# Designing a nanobody against an XRE-family helix-turn-helix domain

The target is the XRE-family HTH domain of a DNA-binding transcriptional regulator from Bacillales.

Target sequence: MGTAIKGNVDRLLKEKGWTRYRLSKESGVSMTVIYSLDKKESGPTADTLVKMADALGSTVDALVR

Starting nanobody, numbered sequentially along the chain: QVQLVESGGGLVQPGGRLRLSCAASGFTDNDYVMQWYRQSPGTERELVAAISPSGSDTDYGDSVKGRFTISRDNAKTTVYLEMNSLKPEDTATYYCSAAYGFSSYWGRGTQVTVSS

Modelled complex:
């Protein structure tokens, strides 16, 4: 779960020309969470996933699949 | 070539303090998020703190909030971690890391040991 989320987030960031820091600002998700997507034993919270998806103009499904 | 060099680690007593430094060189500008990580043997590397390129935004891992402060001096291309009220649980190798675009750069680490 966690590794798929990092990969999907990075892909969407590249498509938008955004940095991870910009995702943090646009989503309201902390830098520590954004820069730790690949290092957590479990994935981000549902609230975090919603915030990232909304900022990226995408869906939670697109982030987790 | 990018280089990150940590310093300031050492042996301290519980309740003590240390200041770690991370000198950065080889970047063409200061547009990178700087991070401190730590790792104890047998554990995953843990993100401790992060600071925005300008220094205006900071964030911390839950285990260090209120005790550690990250800061940066872009004129010296150096990032600091002020560690107060140190506990044995803070014993680890501390690494600085820079996130520049989608690239990550890492220092070699500096050892912090908190023991009586």
């Amino acid at each position: 779960m966690g590794t798929a989320i990092k990969g999907n987030v990075d892909r969407l960031l590249k498509e938008k020309g955004w940095t991870r820091y910009r995702l943090s600002k646009e989503s309201g998700v902390s830098m520590t969470v954004i820069y730790s997507l690949d290092k957590k034993e479990s994935g981000p919270t549902a609230d975090t996933l919603v915030k990232m998806a909304d900022a990226l103009g995408s869906t939670v499904d697109a982030l987790v699949r | 070539q990018v280089q990150l060099v940590e310093s300031g680690g050492g042996l301290v007593q519980p309740g003590g303090r240390l200041r770690l430094s991370c000198a950065a060189s080889g970047f063409t500008d200061n547009d990178y998020v700087m991070q401190w990580y730590r790792q104890s043997p047998g554990t995953e590397r843990e993100l401790v703190a992060a600071i925005s390129p300008s220094g205006s935004d900071t964030d911390y891992g839950d285990s260090v909030k209120g005790r550690f402060t990250i800061s940066r001096d872009n004129a010296k291309t150096t990032v600091y971690l002020e560690m107060n009220s140190l506990k044995p649980e803070d014993t680890a190798t501390y690494y600085c890391s820079a996130a520049y675009g989608f690239s990550s750069y890492w220092g070699r680490g500096t050892q912090v040991t908190v023991s009586s």

None of these binders has been made or tested, so all structures and binding effects are computed predictions.

## Trial 1: Asp57 to Ile, Asp59 to Leu

Mutating Asp57 to Ile and Asp59 to Leu in the binder's CDR2 is predicted to weaken binding. In the starting design, Asp57 hydrogen-bonds to target Tyr21, while Asp59 hydrogen-bonds to target Ser30 and Thr32 and to the backbone of Met31 and Thr32. Hydrocarbon side chains cannot make these bonds, which probably explains the loss, although the variant has no reliable pose to inspect. The starting design remains the running best.

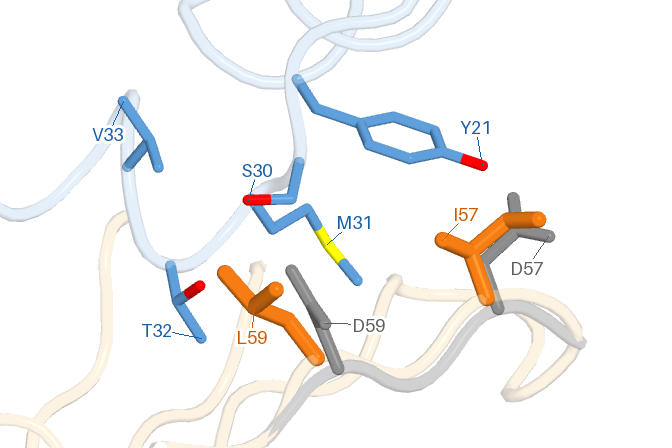
Asp57 to Ile and Asp59 to Leu, overlaid on the earlier pose near target Tyr21, Ser30, Met31 and Thr32, with old side chains gray, new ones orange and target residues blue. Only one of the repeated predictions is pictured each time, with dashes for its possible hydrogen bonds; the text goes by what most predictions agree on, which may be fewer bonds.

## Trial 2: Ala50 to Ile

With Ala50 in CDR2 changed to Ile, the design comes out ahead in the prediction. Alanine touches only target Met31, whereas isoleucine also reaches target Tyr35. The added nonpolar contact plausibly helps in this setting, even though binder Gln35 loses its own packing against that tyrosine. Ile50 enters the running best.

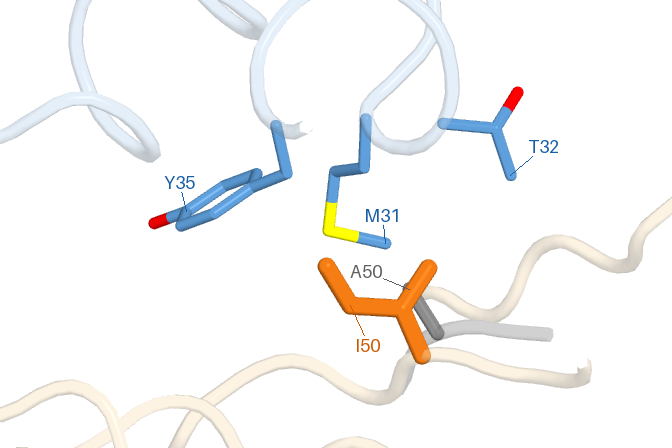
Ala50 to Ile beside target Met31, Thr32 and Tyr35.

## Trial 3: Val33 to Tyr, Ser52 to Asn, Phe102 to Tyr

The combination of Val33 to Tyr in CDR1, Ser52 to Asn in CDR2 and Phe102 to Tyr in CDR3 ranks far worse. In the running best, Val33 rests on target Tyr35, Ser52 on target Tyr21, and Phe102 on target Asp10, Leu13 and Lys14. Each replacement is larger, so crowding is possible, but the variant cannot be placed with confidence and no single mutation can be blamed. None is kept.

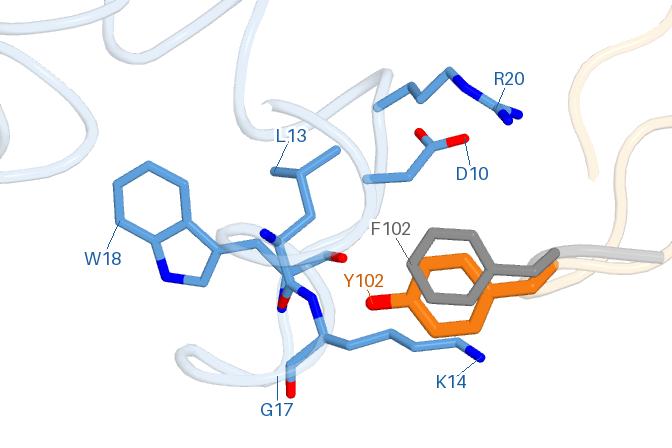
Phe102 to Tyr, overlaid on the earlier pose near target Asp10, Leu13 and Lys14.

## Trial 4: Asp57 to Ser

Predicted binding is weaker when Asp57 in CDR2 becomes Ser. In the running best, the aspartate packs against target Tyr21, hydrogen-bonds to it and forms a salt bridge with target Lys25. Serine is polar but shorter and uncharged, so polarity alone seems insufficient here. This is an inference from the old contacts, since the new pose is uncertain. Asp57 stays.

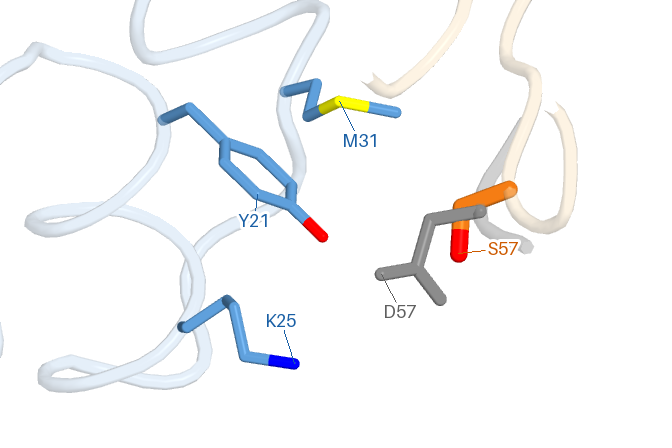
Asp57 to Ser near target Tyr21, Lys25 and Met31.

## Trial 5: Gln35 to Ile

Changing the binder's Gln35, in CDR1, to Ile is predicted to strengthen binding. The glutamine only grazes target Tyr35, while isoleucine packs against it. An aromatic ring is a good partner for a branched hydrocarbon, and this appears to outweigh a new close approach between like charges, binder Glu44 and target Glu41. Ile35 is carried forward.

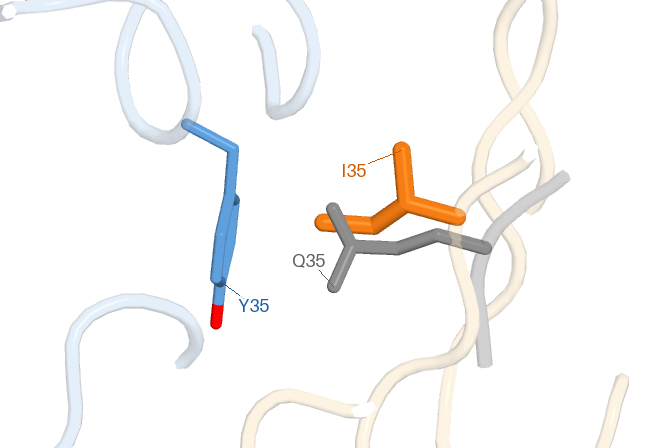
Binder Gln35 to Ile beside target Tyr35.

## Trial 6: Asp29 to Phe, Ala99 to Asp, Gly101 to Tyr

Asp29 to Phe in CDR1, together with Ala99 to Asp and Gly101 to Tyr in CDR3, gives a predicted gain. Position 29 makes no lasting contact with the target before or after. Asp99 keeps the packing that alanine had on target Tyr35 and adds a salt bridge to target Arg20. Where Gly101 only brushed Arg20, Tyr101 lies along the target's Gly17, Trp18 and Thr19 loop, hydrogen-bonds to the Gly17 backbone and uses its own backbone to bond to Arg20.

Elsewhere, binder Tyr100 meets target Thr19 and binder Val33 meets target Tyr21, while Asp57 loses its salt bridge to Lys25. The CDR3 contacts are the likely source of the gain, but this trial cannot apportion the credit. All three mutations join the running best.

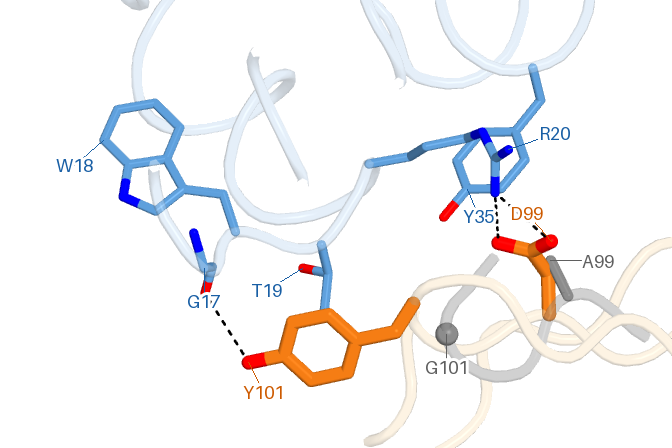
Gly101 to Tyr and Ala99 to Asp with target Gly17, Trp18, Thr19, Arg20 and Tyr35.

## Trial 7: Asp99 to Gly

Replacing Asp99 in CDR3 with Gly produces a large predicted loss. The salt bridge to target Arg20 and the packing on target Tyr35 both disappear. The neighbors are affected too: binder Tyr100 leaves target Thr19, and binder Tyr101 leaves target Gly17. This suggests that the aspartate helps position the loop, whereas flexible glycine lets it drift. Asp99 is retained.

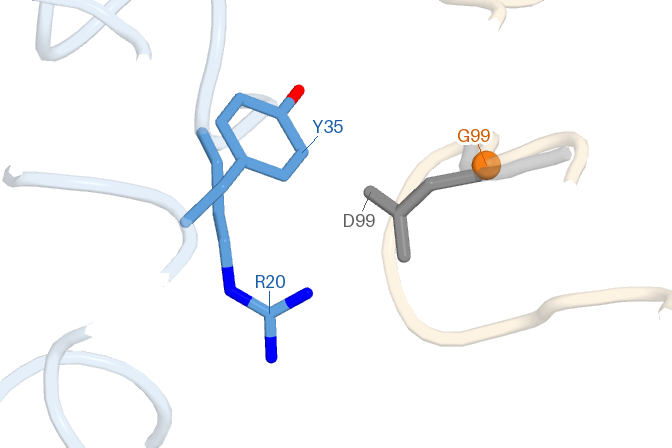
Asp99 to Gly near target Arg20 and Tyr35.

## Trial 8: Ile50 to Ala, Phe102 to Asp

Returning Ile50 in CDR2 to Ala while changing Phe102 in CDR3 to Asp ranks better. Ala50 keeps target Met31 but gives up target Tyr35. Asp102 trades the phenylalanine's packing on target Asp10, Leu13 and Lys14 for a salt bridge with Lys14, a natural pairing of opposite charges.

The framework also gains contacts: binder Tyr37 hydrogen-bonds to the backbone of target Tyr35, and binder Glu44 packs on target Lys40 and bonds to the Glu41 backbone. Binder Asp59 loses contacts with target Thr32. Both mutations are carried forward, though their separate effects are unknown.

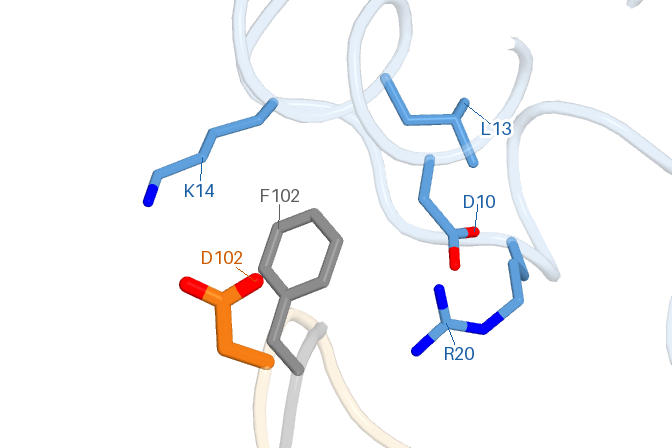
Phe102 to Asp near target Asp10, Leu13, Lys14 and Arg20.

## Trial 9: Val33 to Met

With Val33 in CDR1 changed to Met, the design falls far behind in the prediction. Valine packs on target Tyr21 and Tyr35, and methionine keeps both and reaches target Met31 as well. Binder Ala50 loses Met31, however, and binder Asp59 gives up packing on target Ser30 while regaining hydrogen bonds to Thr32. The longer side chain may crowd the site, although the contacts do not account for so large a loss. Val33 stays.

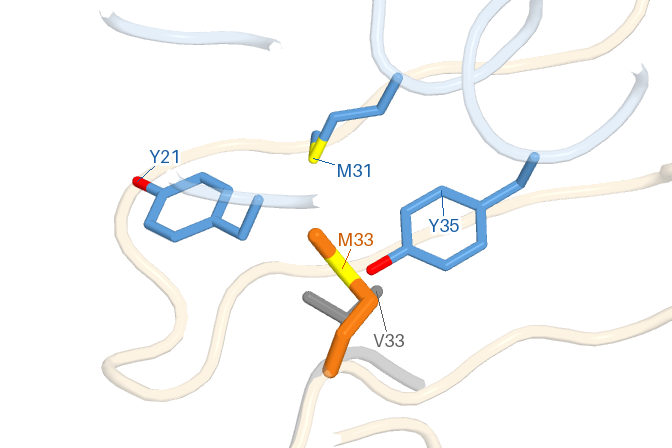
Binder Val33 to Met among target Tyr21, Met31 and Tyr35.

## Trial 10: Tyr101 to Phe

Mutating Tyr101 in CDR3 to Phe leaves predicted binding about the same. Removing the hydroxyl costs the hydrogen bond to the backbone of target Gly17. The ring still packs on target Trp18 and Thr19, and the binder backbone still bonds to target Arg20. The hydroxyl therefore seems dispensable. The running best keeps Tyr101.

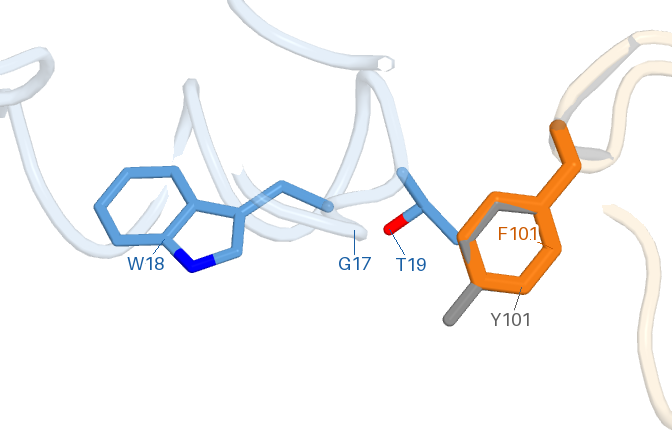
Tyr101 to Phe beside target Gly17, Trp18 and Thr19.

## Trial 11: Ser52 to Ile, Pro53 to His

Ser52 to Ile and Pro53 to His, both in CDR2, are together predicted to weaken binding greatly. Both original residues lie against target Tyr21. Ile52 keeps that contact and adds target Met31, but His53 makes no stable contact. Binder Val33 also loses Tyr21, binder Leu47 loses target Tyr35, and the salt bridge from Asp57 to target Lys25, present again in the running best, breaks. Added bulk or the loss of proline's rigidity may unseat the loop. Neither mutation is kept.

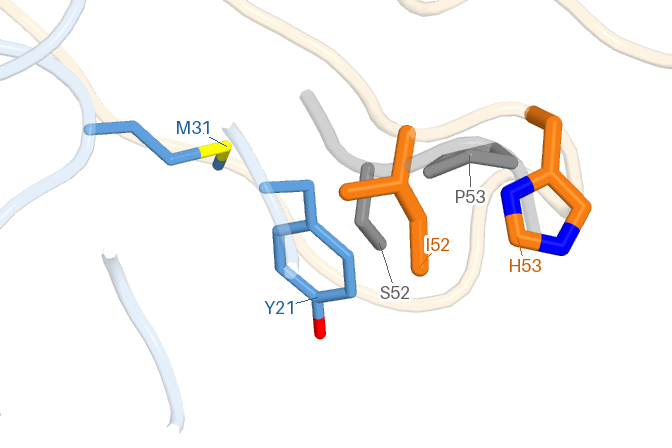
Ser52 to Ile and Pro53 to His near target Tyr21 and Met31.

## Trial 12: Val33 to Ile

The design ranks far worse when Val33 in CDR1 becomes Ile. Like methionine, isoleucine adds target Met31 to the existing contacts with Tyr21 and Tyr35. Meanwhile, the framework's Tyr37 and Glu44 lose their hydrogen bonds to the backbone of target Tyr35 and Glu41. A single extra carbon may be enough to shift the binder, which suggests a tight fit around valine. Val33 remains.

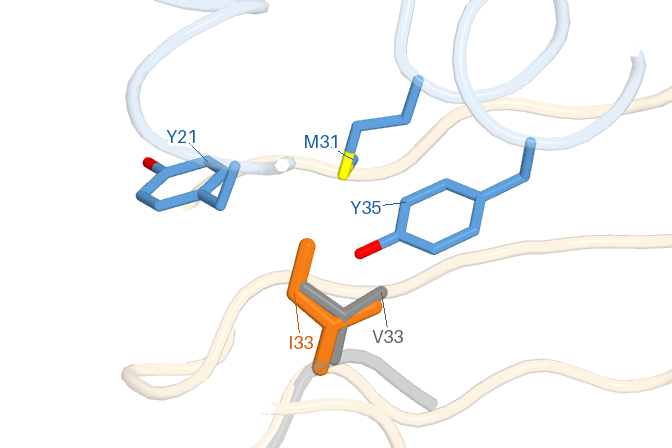
Binder Val33 to Ile among target Tyr21, Met31 and Tyr35.

## Trial 13: Ile35 to Val, Ile51 to Pro, Tyr101 to Trp

Combining Ile35 to Val in CDR1, Ile51 to Pro in CDR2 and Tyr101 to Trp in CDR3 brings a large predicted loss. In the running best, Ile35 packs on target Tyr35, Ile51 hardly reaches target Met31, and Tyr101 covers target Trp18 and Thr19. Valine could loosen the packing, proline could distort the backbone, and tryptophan could be too large. No dependable pose emerges to distinguish these possibilities, and all three are dropped.

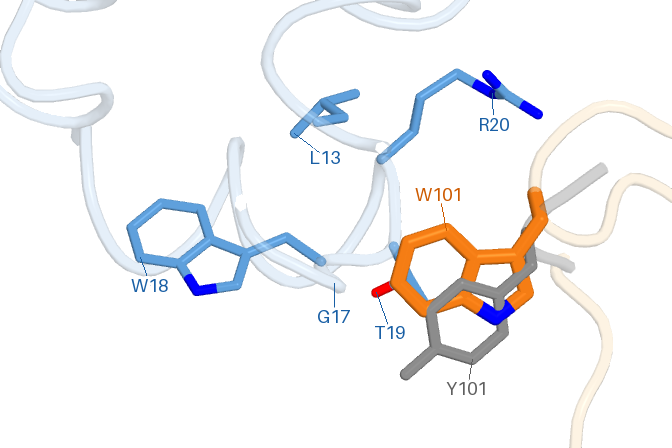
Tyr101 to Trp, overlaid on the earlier pose near target Gly17, Trp18, Thr19 and Arg20.

## Trial 14: Val33 to Tyr

Predicted binding is much weaker with Val33 in CDR1 changed to Tyr alone. The variant has no trustworthy pose, but a large ring probably cannot fit where valine meets target Tyr21 and Tyr35. This agrees with the Met and Ile results, and the same mutation may have contributed to the loss in trial 3. The running best is unchanged.

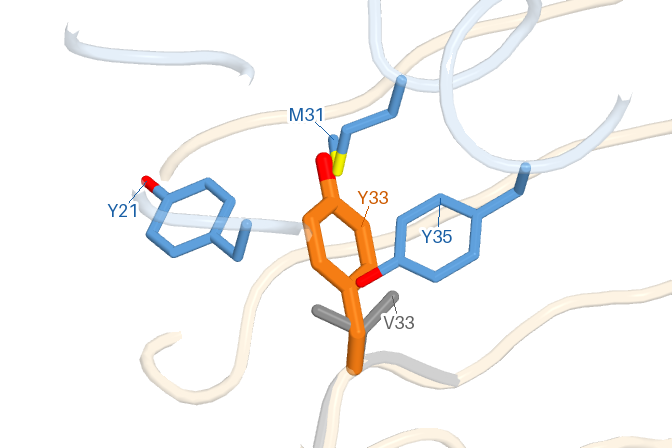
Binder Val33 to Tyr, overlaid on the earlier pose near target Tyr21, Met31 and Tyr35.

## Trial 15: Ala50 to Ile, Pro53 to Trp, Asp57 to Met

With Ala50 to Ile, Pro53 to Trp and Asp57 to Met in CDR2, the design comes out far behind in the prediction. Its placement is unresolved, so only the old contacts offer clues. Met57 cannot reproduce the aspartate's hydrogen bond to target Tyr21 or its salt bridge to Lys25, and Trp53 brings bulk where proline fits against Tyr21. Ile50, beside target Met31, helped in trial 2, but in a different background. None is carried forward.

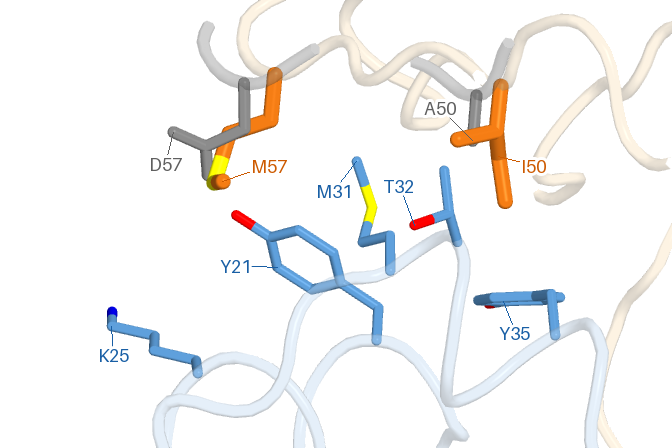
Asp57 to Met and Ala50 to Ile with target Tyr21, Lys25, Met31 and Tyr35.

## Trial 16: Asp99 to Gly, Tyr101 to Leu

The CDR3 pair Asp99 to Gly and Tyr101 to Leu ranks far worse. Asp99 has a salt bridge to target Arg20 and both packs on and hydrogen-bonds to target Tyr35, whereas glycine scarcely reaches Tyr35. Leu101 loses the target's Gly17 to Thr19 loop and only skims Arg20. Binder Val33 gains target Met31, but Asp102 loses target Lys14 and Glu44 loses its backbone bond to target Glu41. Gly99 alone caused a large predicted loss in trial 7, so leucine's share is unclear. Both are discarded.

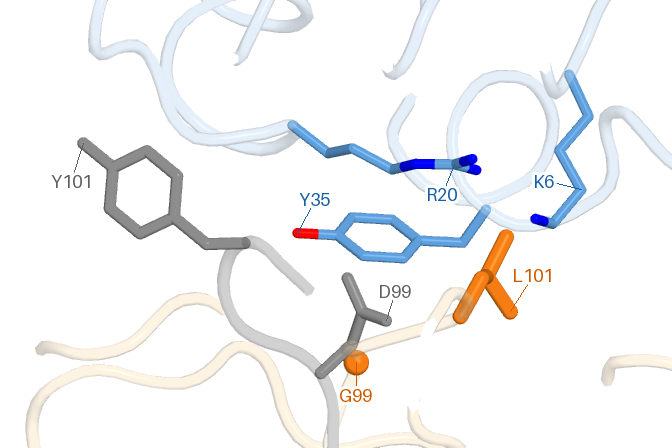
Tyr101 to Leu and Asp99 to Gly near target Lys6, Arg20 and Tyr35, with the old binder laid onto the new pose.

## Trial 17: Asp99 to Thr

Changing Asp99 in CDR3 to Thr is predicted to weaken binding. Threonine still packs on target Tyr35, but it loses the hydrogen bond to that residue and the salt bridge to target Arg20. The framework bonds from binder Tyr37 and Glu44 to the target backbone also go. A hydroxyl appears to be a poor substitute for the carboxylate, and Asp99 stays.

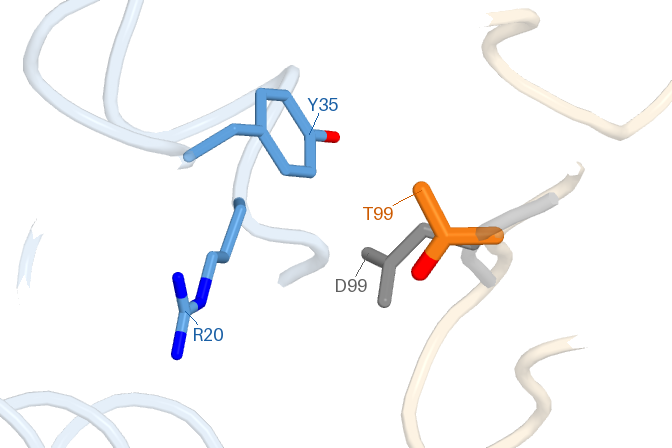
Asp99 to Thr beside target Arg20 and Tyr35.

## Trial 18: Asp99 to Val

Mutating Asp99 in CDR3 to Val gives a predicted loss. Valine keeps the packing on target Tyr35 but makes neither the hydrogen bond nor the salt bridge, and binder Tyr101 loses its backbone bond to target Arg20. Taken together, the Gly, Thr and Val results suggest that packing provides part of this position's value and the carboxylate the rest. The running best keeps Asp99.

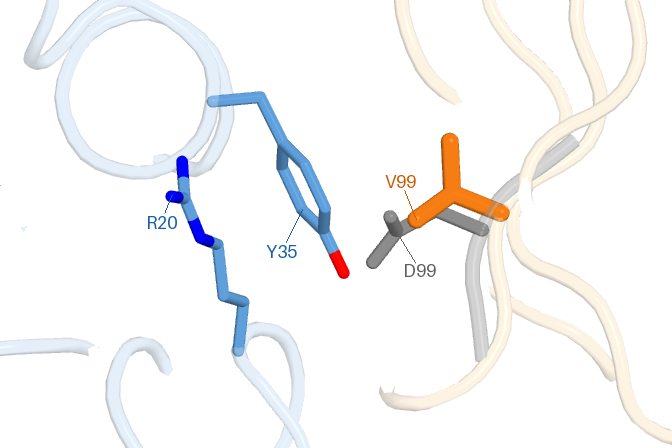
Asp99 to Val beside target Arg20 and Tyr35.

## The final design

The best design overall comes from trial 8. It ranks far better than the start, and its interface is predicted with confidence. It carries Asp29 to Phe, Gln35 to Ile, Ala99 to Asp, Gly101 to Tyr and Phe102 to Asp, with position 50 back at Ala.

Final sequence: QVQLVESGGGLVQPGGRLRLSCAASGFTFNDYVMIWYRQSPGTERELVAAISPSGSDTDYGDSVKGRFTISRDNAKTTVYLEMNSLKPEDTATYYCSADYYDSSYWGRGTQVTVSS

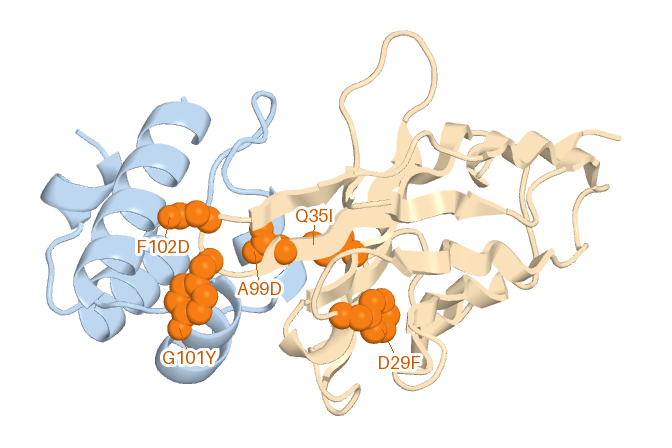
The whole final complex, with the target pale blue, the binder pale orange and the side chains that differ from the start as orange spheres.

## What this target wants from a binder

The predictions favor closely fitted nonpolar side chains around target Tyr21, Met31 and Tyr35. Binder position 35 does better with Ile than Gln, and position 33 prefers Val to every larger residue tried. Ser52 and Pro53 are best left against Tyr21, although they were only changed in combinations. Both Ala and Ile appear at position 50 in improved designs.

The predictions also favor aspartates opposite the target's positive charges: Asp99 for Arg20, Asp57 for Lys25 and, on less direct evidence, Asp102 for Lys14. At binder position 101, either Tyr or Phe supplies a ring to lie on target Trp18 and Thr19. Binder Asp59 and the framework's Tyr37, Glu44 and Leu47 complete the modelled interface, while Phe29 has no demonstrated role.

The changes to avoid, by these predictions, are enlarging position 33, removing the carboxylate at 57 or 99, and loading CDR2 with several bulky residues at once. An extra contact is no guarantee of a predicted gain, especially when it disturbs contacts elsewhere.